Nanobody substitutions against the tcpP carrier domain

The target was the carrier domain of the nonribosomal peptide synthetase tcpP from Claviceps purpurea.

Target sequence: ATADTKLSALMNTMSEALTIPAQMIRPELSFTDVGGNSLLAIKMLSALRQKGLSLSMSSLFLLPTISEISNHIIEFD

Starting nanobody, numbered sequentially rather than by an antibody scheme: EVQLVESGGGLVQPGGSLTLSCAASGSVSSIIIMAWYRQAPGKKRELVAGIFRSGSTHYMDSVKGRFTISRDNAKNSVYLQMNSLRAEDTAVYYCAAIADDPRDQAPREWYWGQGTLVTVSS

The two are predicted to dock like this:
Amino acid sequence: ATADTKLSALMNTMSEALTIPAQMIRPELSFTDVGGNSLLAIKMLSALRQKGLSLSMSSLFLLPTISEISNHIIEFD
Amino acid sequence: EVQLVESGGGLVQPGGSLTLSCAASGSVSSIIIMAWYRQAPGKKRELVAGIFRSGSTHYMDSVKGRFTISRDNAKNSVYLQMNSLRAEDTAVYYCAAIADDPRDQAPREWYWGQGTLVTVSS
């Protein structure tokens, strides 16, 4: 998948898992800026895996933006 | 467990200005987003502007440059400054808040005010 596809999948999954209006999730924000926390991160990573996408917990919390986080998504299967 | 009270609606001429206020009470420390939605007759409710606890803001395209959302943490209030008002801005405006569940259960809780009417007419 393209980088744009990974970014879109991440942002859509964040909107669903974090219960945040999709319009308010922007690539320059961090996971914690949009209200992410440890338990919601678990939910989000699980939802990503159901879509065939892998991402580490450390990437979610340590990378500065959603855009940068999306660059660390790995497709599997 | 969060209560929201809007005020500031009214009748205003095109090109005019109006400031909406929303005061939050209750479990206000759990709020992560405060936002303004509006609903015109016969239309679906739409997000107008929002503000994260971090201070980051969002605006719908048609109001960018005309509306400004701001927050007063000491008063647990959010404001919507509406300038250069147009007839199409006529709607009932609702304050909304999204709050964390302290037990971290999803989904998060949404809270709504009762709405305040803004009419833009000559």

All structures and binding effects described here were predicted by computation, and none was measured in a laboratory.

1. The binder with A106->D was predicted to match the starting design. In CDR3, A106 only grazed target L40, and the aspartate found no lasting partner, so there was apparently little to lose or gain. The starting sequence remained the working design.

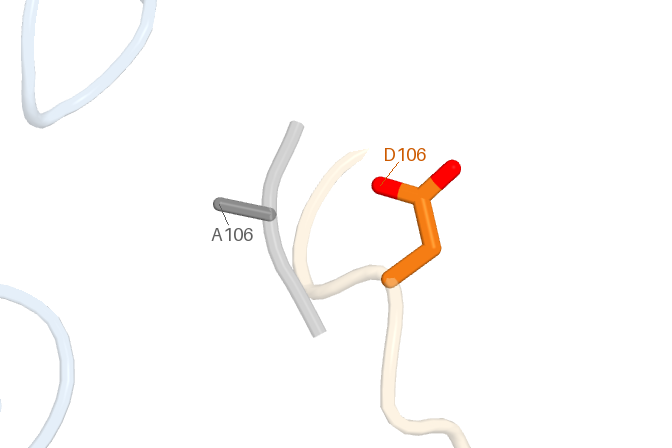
A106->D, with the old binder laid onto the new pose, the old side chain gray and the new one orange; target residues, blue in close-ups, are too distant to appear here. In every panel, a dashed line is a polar contact in that particular model; a bond that most other predictions lack is treated as absent in the text.

2. The I32->N variant was expected to bind more strongly than the working design. The CDR1 isoleucine had barely reached target I20, whereas asparagine hydrogen-bonded to the backbone of target V34. Binder S54 also settled against target D33 and bonded to its backbone, binder I98 shifted from target P21 to T19, and binder F52 left target L29. A small amide probably suited the exposed backbone of this target loop better than a hydrocarbon did. N32 was carried forward.

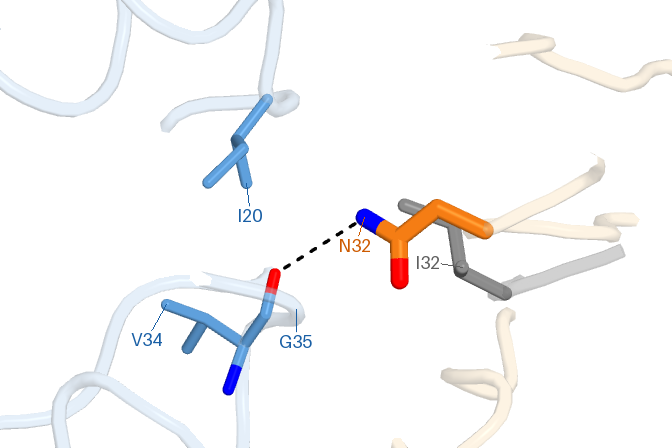
I32->N beside target I20, V34 and G35.

3. For D104->L, the computed verdict was neutral for binding. Both aspartate and leucine at this CDR3 position rested against target L39. Pairing leucine with leucine might look attractive, but it brought no new partner, and the working design kept D104.

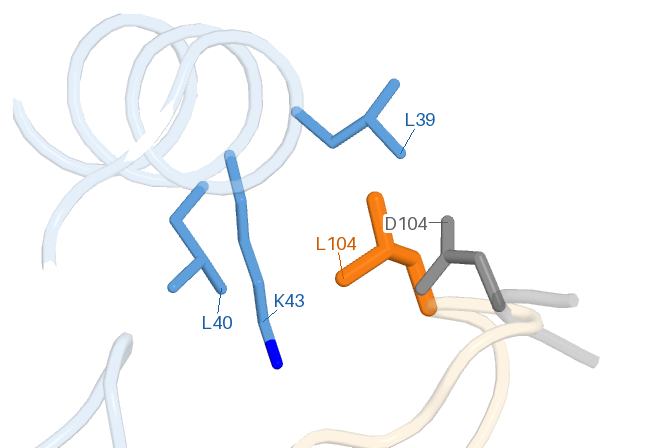
D104->L with target L39, L40 and K43.

4. When I51->W was applied, predicted binding weakened sharply. I51, in CDR2, only brushed target M24, yet the tryptophan candidate could not be placed reliably on the target. So marginal a contact does not explain the loss; the bulky indole may instead have disturbed the nanobody's own packing beneath CDR2. I51 stayed.

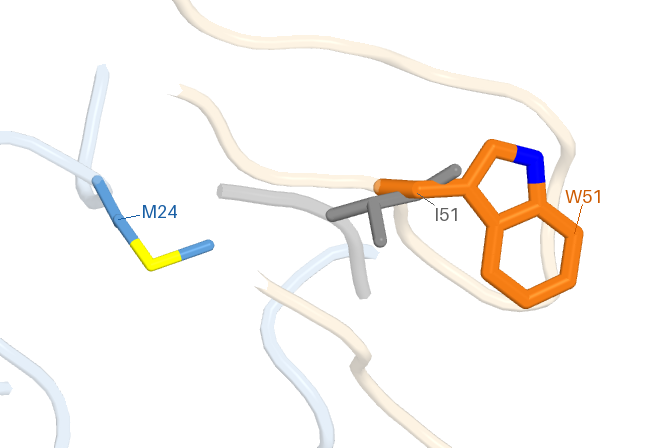
I51->W near target M24.

5. The thing to know about R108->G is that it greatly weakened the modelled interaction. The CDR3 arginine had hydrogen-bonded to the backbone of target L18 and leaned on target L40, while the glycine candidate had no dependable bound arrangement. Glycine removed both the long aliphatic stem and the hydrogen-bonding tip, and may also have loosened the loop. R108 was retained.

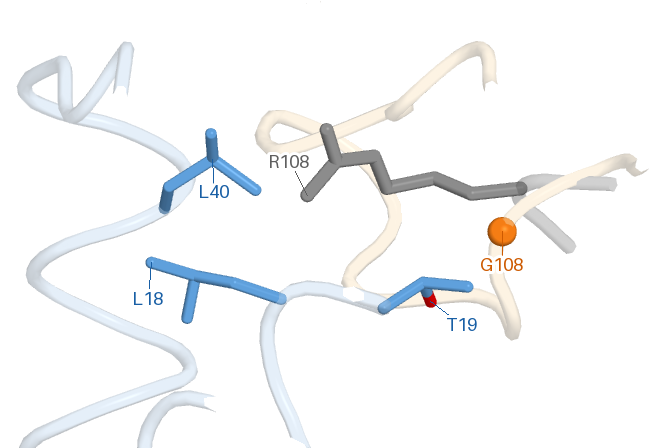
R108->G, with the variant laid onto the earlier design's pose, beside target L18, T19 and L40.

6. The binder with T57->Q came out level with the working design in predicted binding. Either residue at this CDR2 position made a hydrogen bond to target R26 through its own backbone, which probably explains why exchanging one polar side chain for another mattered so little. The substitution was not kept.

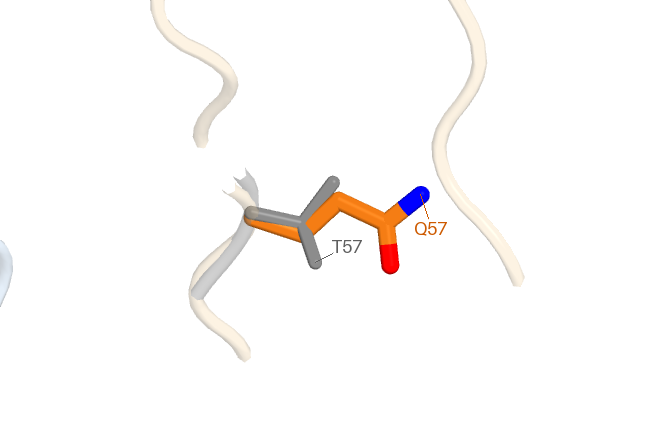
T57->Q, with no target residue near enough to be drawn.

7. The H58->Y variant was predicted to show stronger binding than the working design. Histidine in CDR2 had lain against target Q23 and M24 and hydrogen-bonded to the Q23 backbone. Tyrosine kept the packing without that bond, and binder framework residue L47 gained contact with target P21. The larger ring's fit was plausibly worth more than the lost hydrogen bond. Y58 joined N32 in the working design.

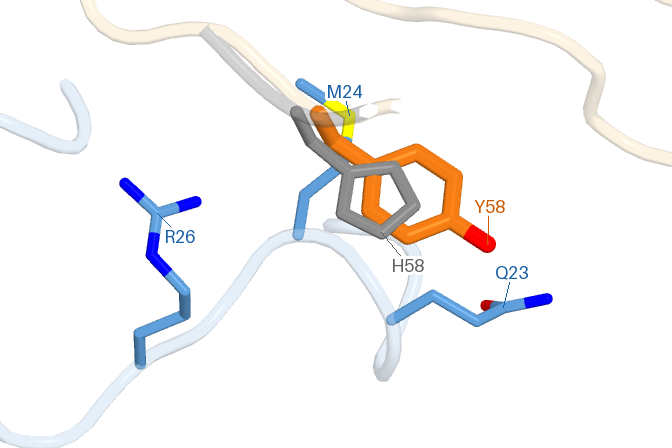
H58->Y with target Q23, M24 and R26.

8. The prediction for Q105->L was essentially no change in binding. Glutamine at this CDR3 position had no persistent target contact. Leucine reached target L39, but binder R108 lost its packing against target L40, so the gain and loss may have cancelled. The working design kept Q105.

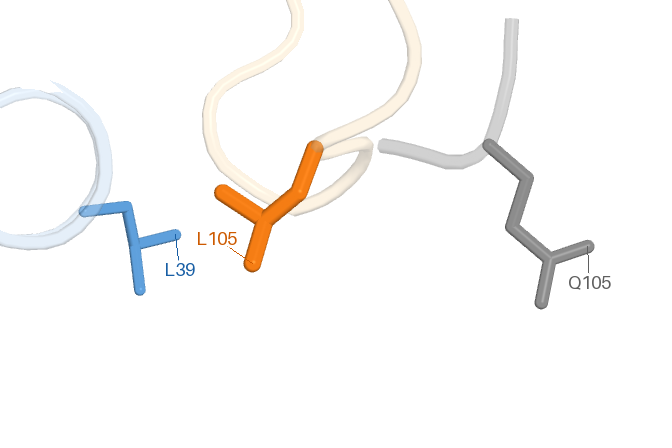
Q105->L near target L39, with the old binder laid onto the new pose.

9. With N32->Y applied, the hold on the target was expected to weaken. Tyrosine hydrogen-bonded to the backbone of target L18 and T19 instead of V34. Binder F52, I98 and R108 picked up contacts with target L29, P21 and G35, respectively, while binder L47 lost target P21. The additions did not compensate, suggesting that where this CDR1 residue anchored mattered more than simply making hydrogen bonds. N32 stayed.

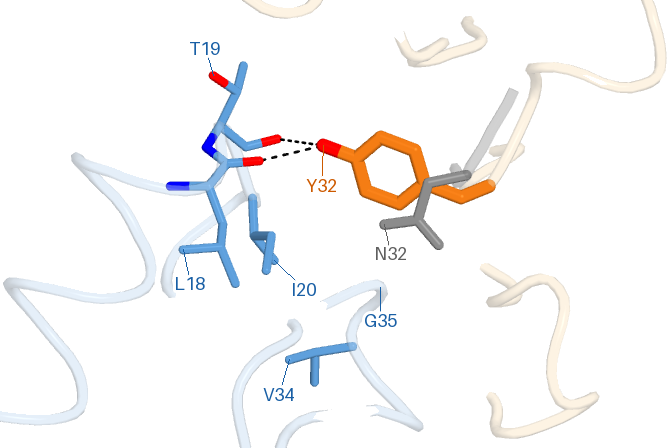
N32->Y among target L18, T19, I20, V34 and G35.

10. The main point about I33->L is that it reduced predicted binding. Isoleucine in CDR1 had packed against both I20 and M24 of the target, but leucine held only M24. A new hydrogen bond from binder W110 to the target T19 backbone did not make up the difference. Because these side chains are isomers, branching shape was the likely issue. I33 was retained.

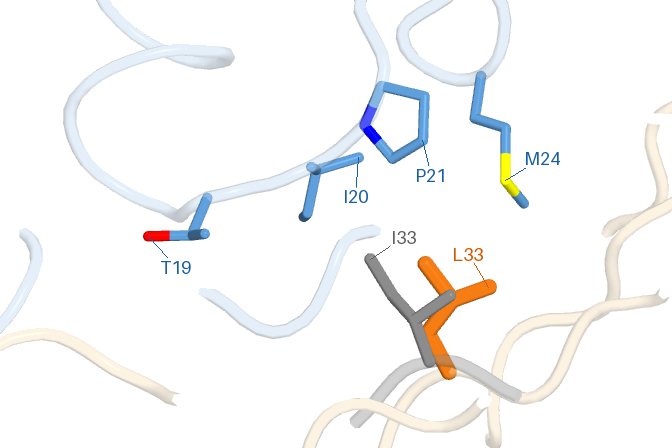
I33->L with target T19, I20, P21 and M24.

11. The binder with N32->L was predicted to underperform the working design. Leucine lay against target G35 but could not replace asparagine's hydrogen bond to target V34. Binder S54 let go of target D33, and binder R108 traded packing on target L40 for a bond to the G35 backbone, although binder I98 regained target P21. This again pointed to the value of a small polar anchor, and N32 remained.

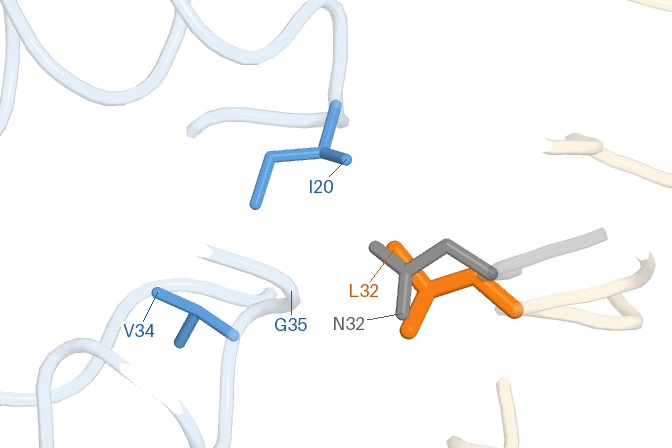
N32->L beside target I20, V34 and G35.

12. The P107->R variant was expected to bind far more strongly than the working design. The CDR3 proline had made no stable target contact, and arginine merely skimmed target K43, a residue of like charge. The gains lay elsewhere: the backbone of binder A106 hydrogen-bonded to target K43, binder R108 bonded to the target G35 backbone, and binder I98 met target P21. Removing proline's backbone constraint may have let CDR3 seat better, though no other replacement was tried to separate that from an effect of arginine itself. R107 was carried forward.

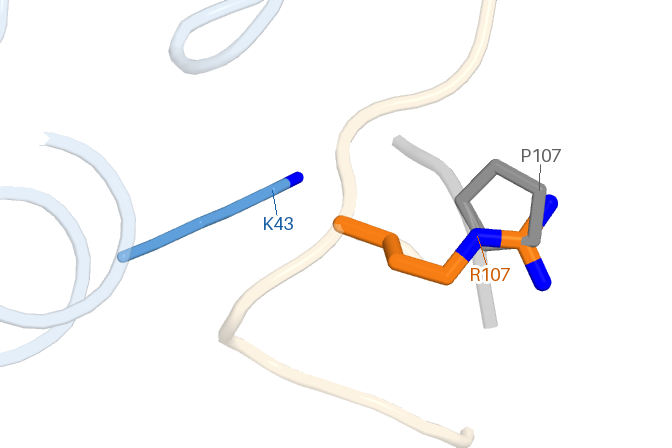
P107->R near target K43.

13. For S54->K, the modelled effect on binding was neutral. The CDR2 serine had packed against target D33 and bonded to its backbone; lysine instead packed against and hydrogen-bonded to target T32. It looked like an even exchange, with no salt bridge to the target's aspartate appearing. The working design kept S54.

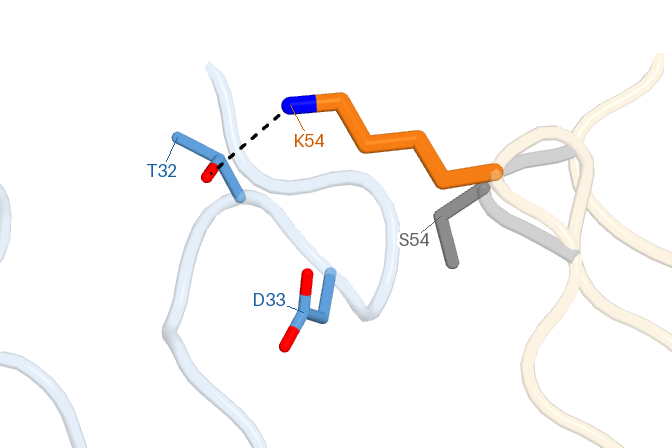
S54->K with target T32 and D33.

14. Once F52->T was introduced, computed binding fell steeply. The CDR2 phenylalanine had spanned target I20, M24 and V34, whereas threonine scarcely reached target M24 and D33. Binder N32 and S54 lost their hydrogen bonds to the target backbone, and binder L47 came off target M24. New contacts from binder I98, R108 and W110 did not rescue the candidate. The ring probably both covered the hydrophobic patch and positioned its neighbors, and F52 stayed.

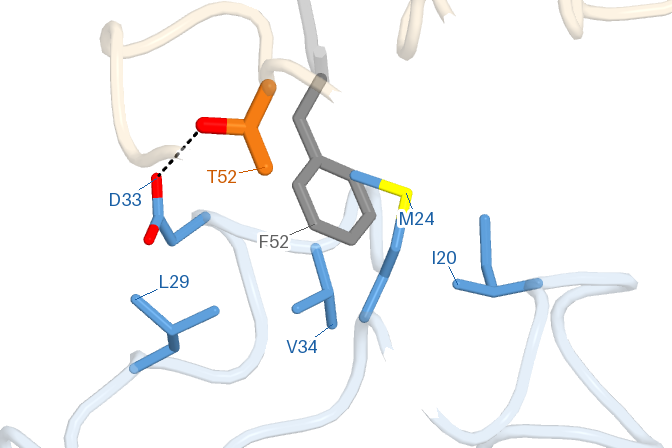
F52->T among target I20, M24, L29, D33 and V34.

15. What mattered about I33->D was that it severely weakened the predicted interaction. Isoleucine had sat against target I20 and M24, and with aspartate no trustworthy placement emerged. Putting a carboxylate against those nonpolar side chains would likely strip away its water without supplying a polar partner. The binder kept I33.

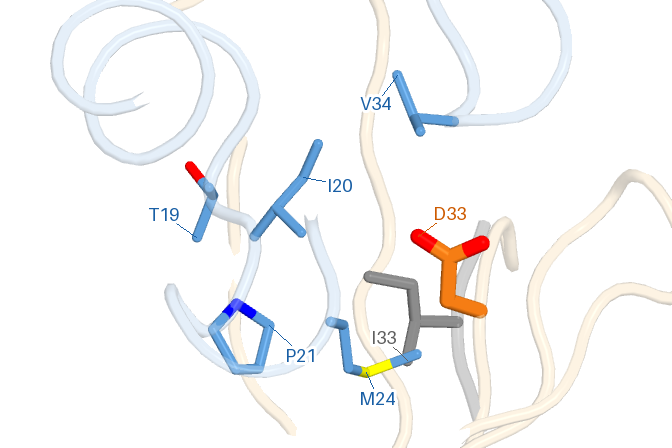
I33->D, with the variant laid onto the earlier design's pose, beside target T19, I20, P21, M24 and V34.

16. The binder with Q105->V fell short of the working design in predicted binding. Glutamine by now lightly touched target L39 and L40, and valine packed against L39, so the contacts do not explain the decline. Leucine had been tolerated here before R107 was present; valine's beta branching or the altered CDR3 could account for the difference. Q105 was retained.

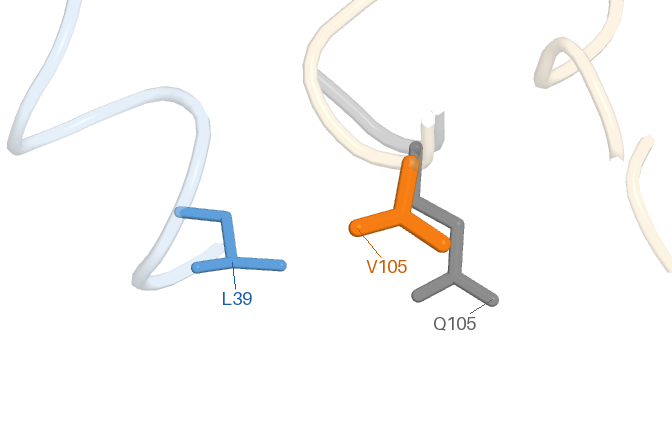
Q105->V near target L39.

The best design overall carried I32->N + H58->Y + P107->R. It was predicted to bind far better than the starting nanobody, and its interface was modelled with confidence.

Final sequence: EVQLVESGGGLVQPGGSLTLSCAASGSVSSINIMAWYRQAPGKKRELVAGIFRSGSTYYMDSVKGRFTISRDNAKNSVYLQMNSLRAEDTAVYYCAAIADDPRDQARREWYWGQGTLVTVSS

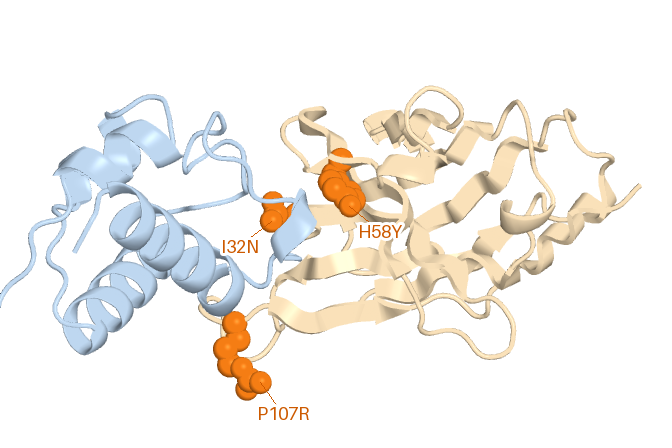
The whole final complex, with the target pale blue, the binder pale orange and the side chains from I32->N + H58->Y + P107->R as orange spheres.

For this target, the predictions favored well-fitted hydrophobic side chains over its I20, M24 and V34 patch: isoleucine at binder position 33 and an aromatic ring at 52. Beside them, binder Y58 and L47 covered target Q23 and M24, with tyrosine preferred to histidine at 58. Binder I98 and W110 covered target T19 and P21, though they, like L47, were never varied.

Around that center, the predictions favored polar side chains able to reach the target's backbone, especially binder N32 at target V34 and binder R108 at target G35. They also preferred arginine to proline at binder 107, possibly because it let the backbone of binder A106 engage target K43.

On the binder, the predictions argued against a negative charge or even different branching at 33, a small residue at 52, tryptophan at 51, glycine at 108, valine at 105, and aliphatic or bulky aromatic residues at 32. The substitutions tried at 54, 57, 104 and 106 made little difference, and offering target L39 more hydrophobic side chains from 104 or 105 brought no predicted gain.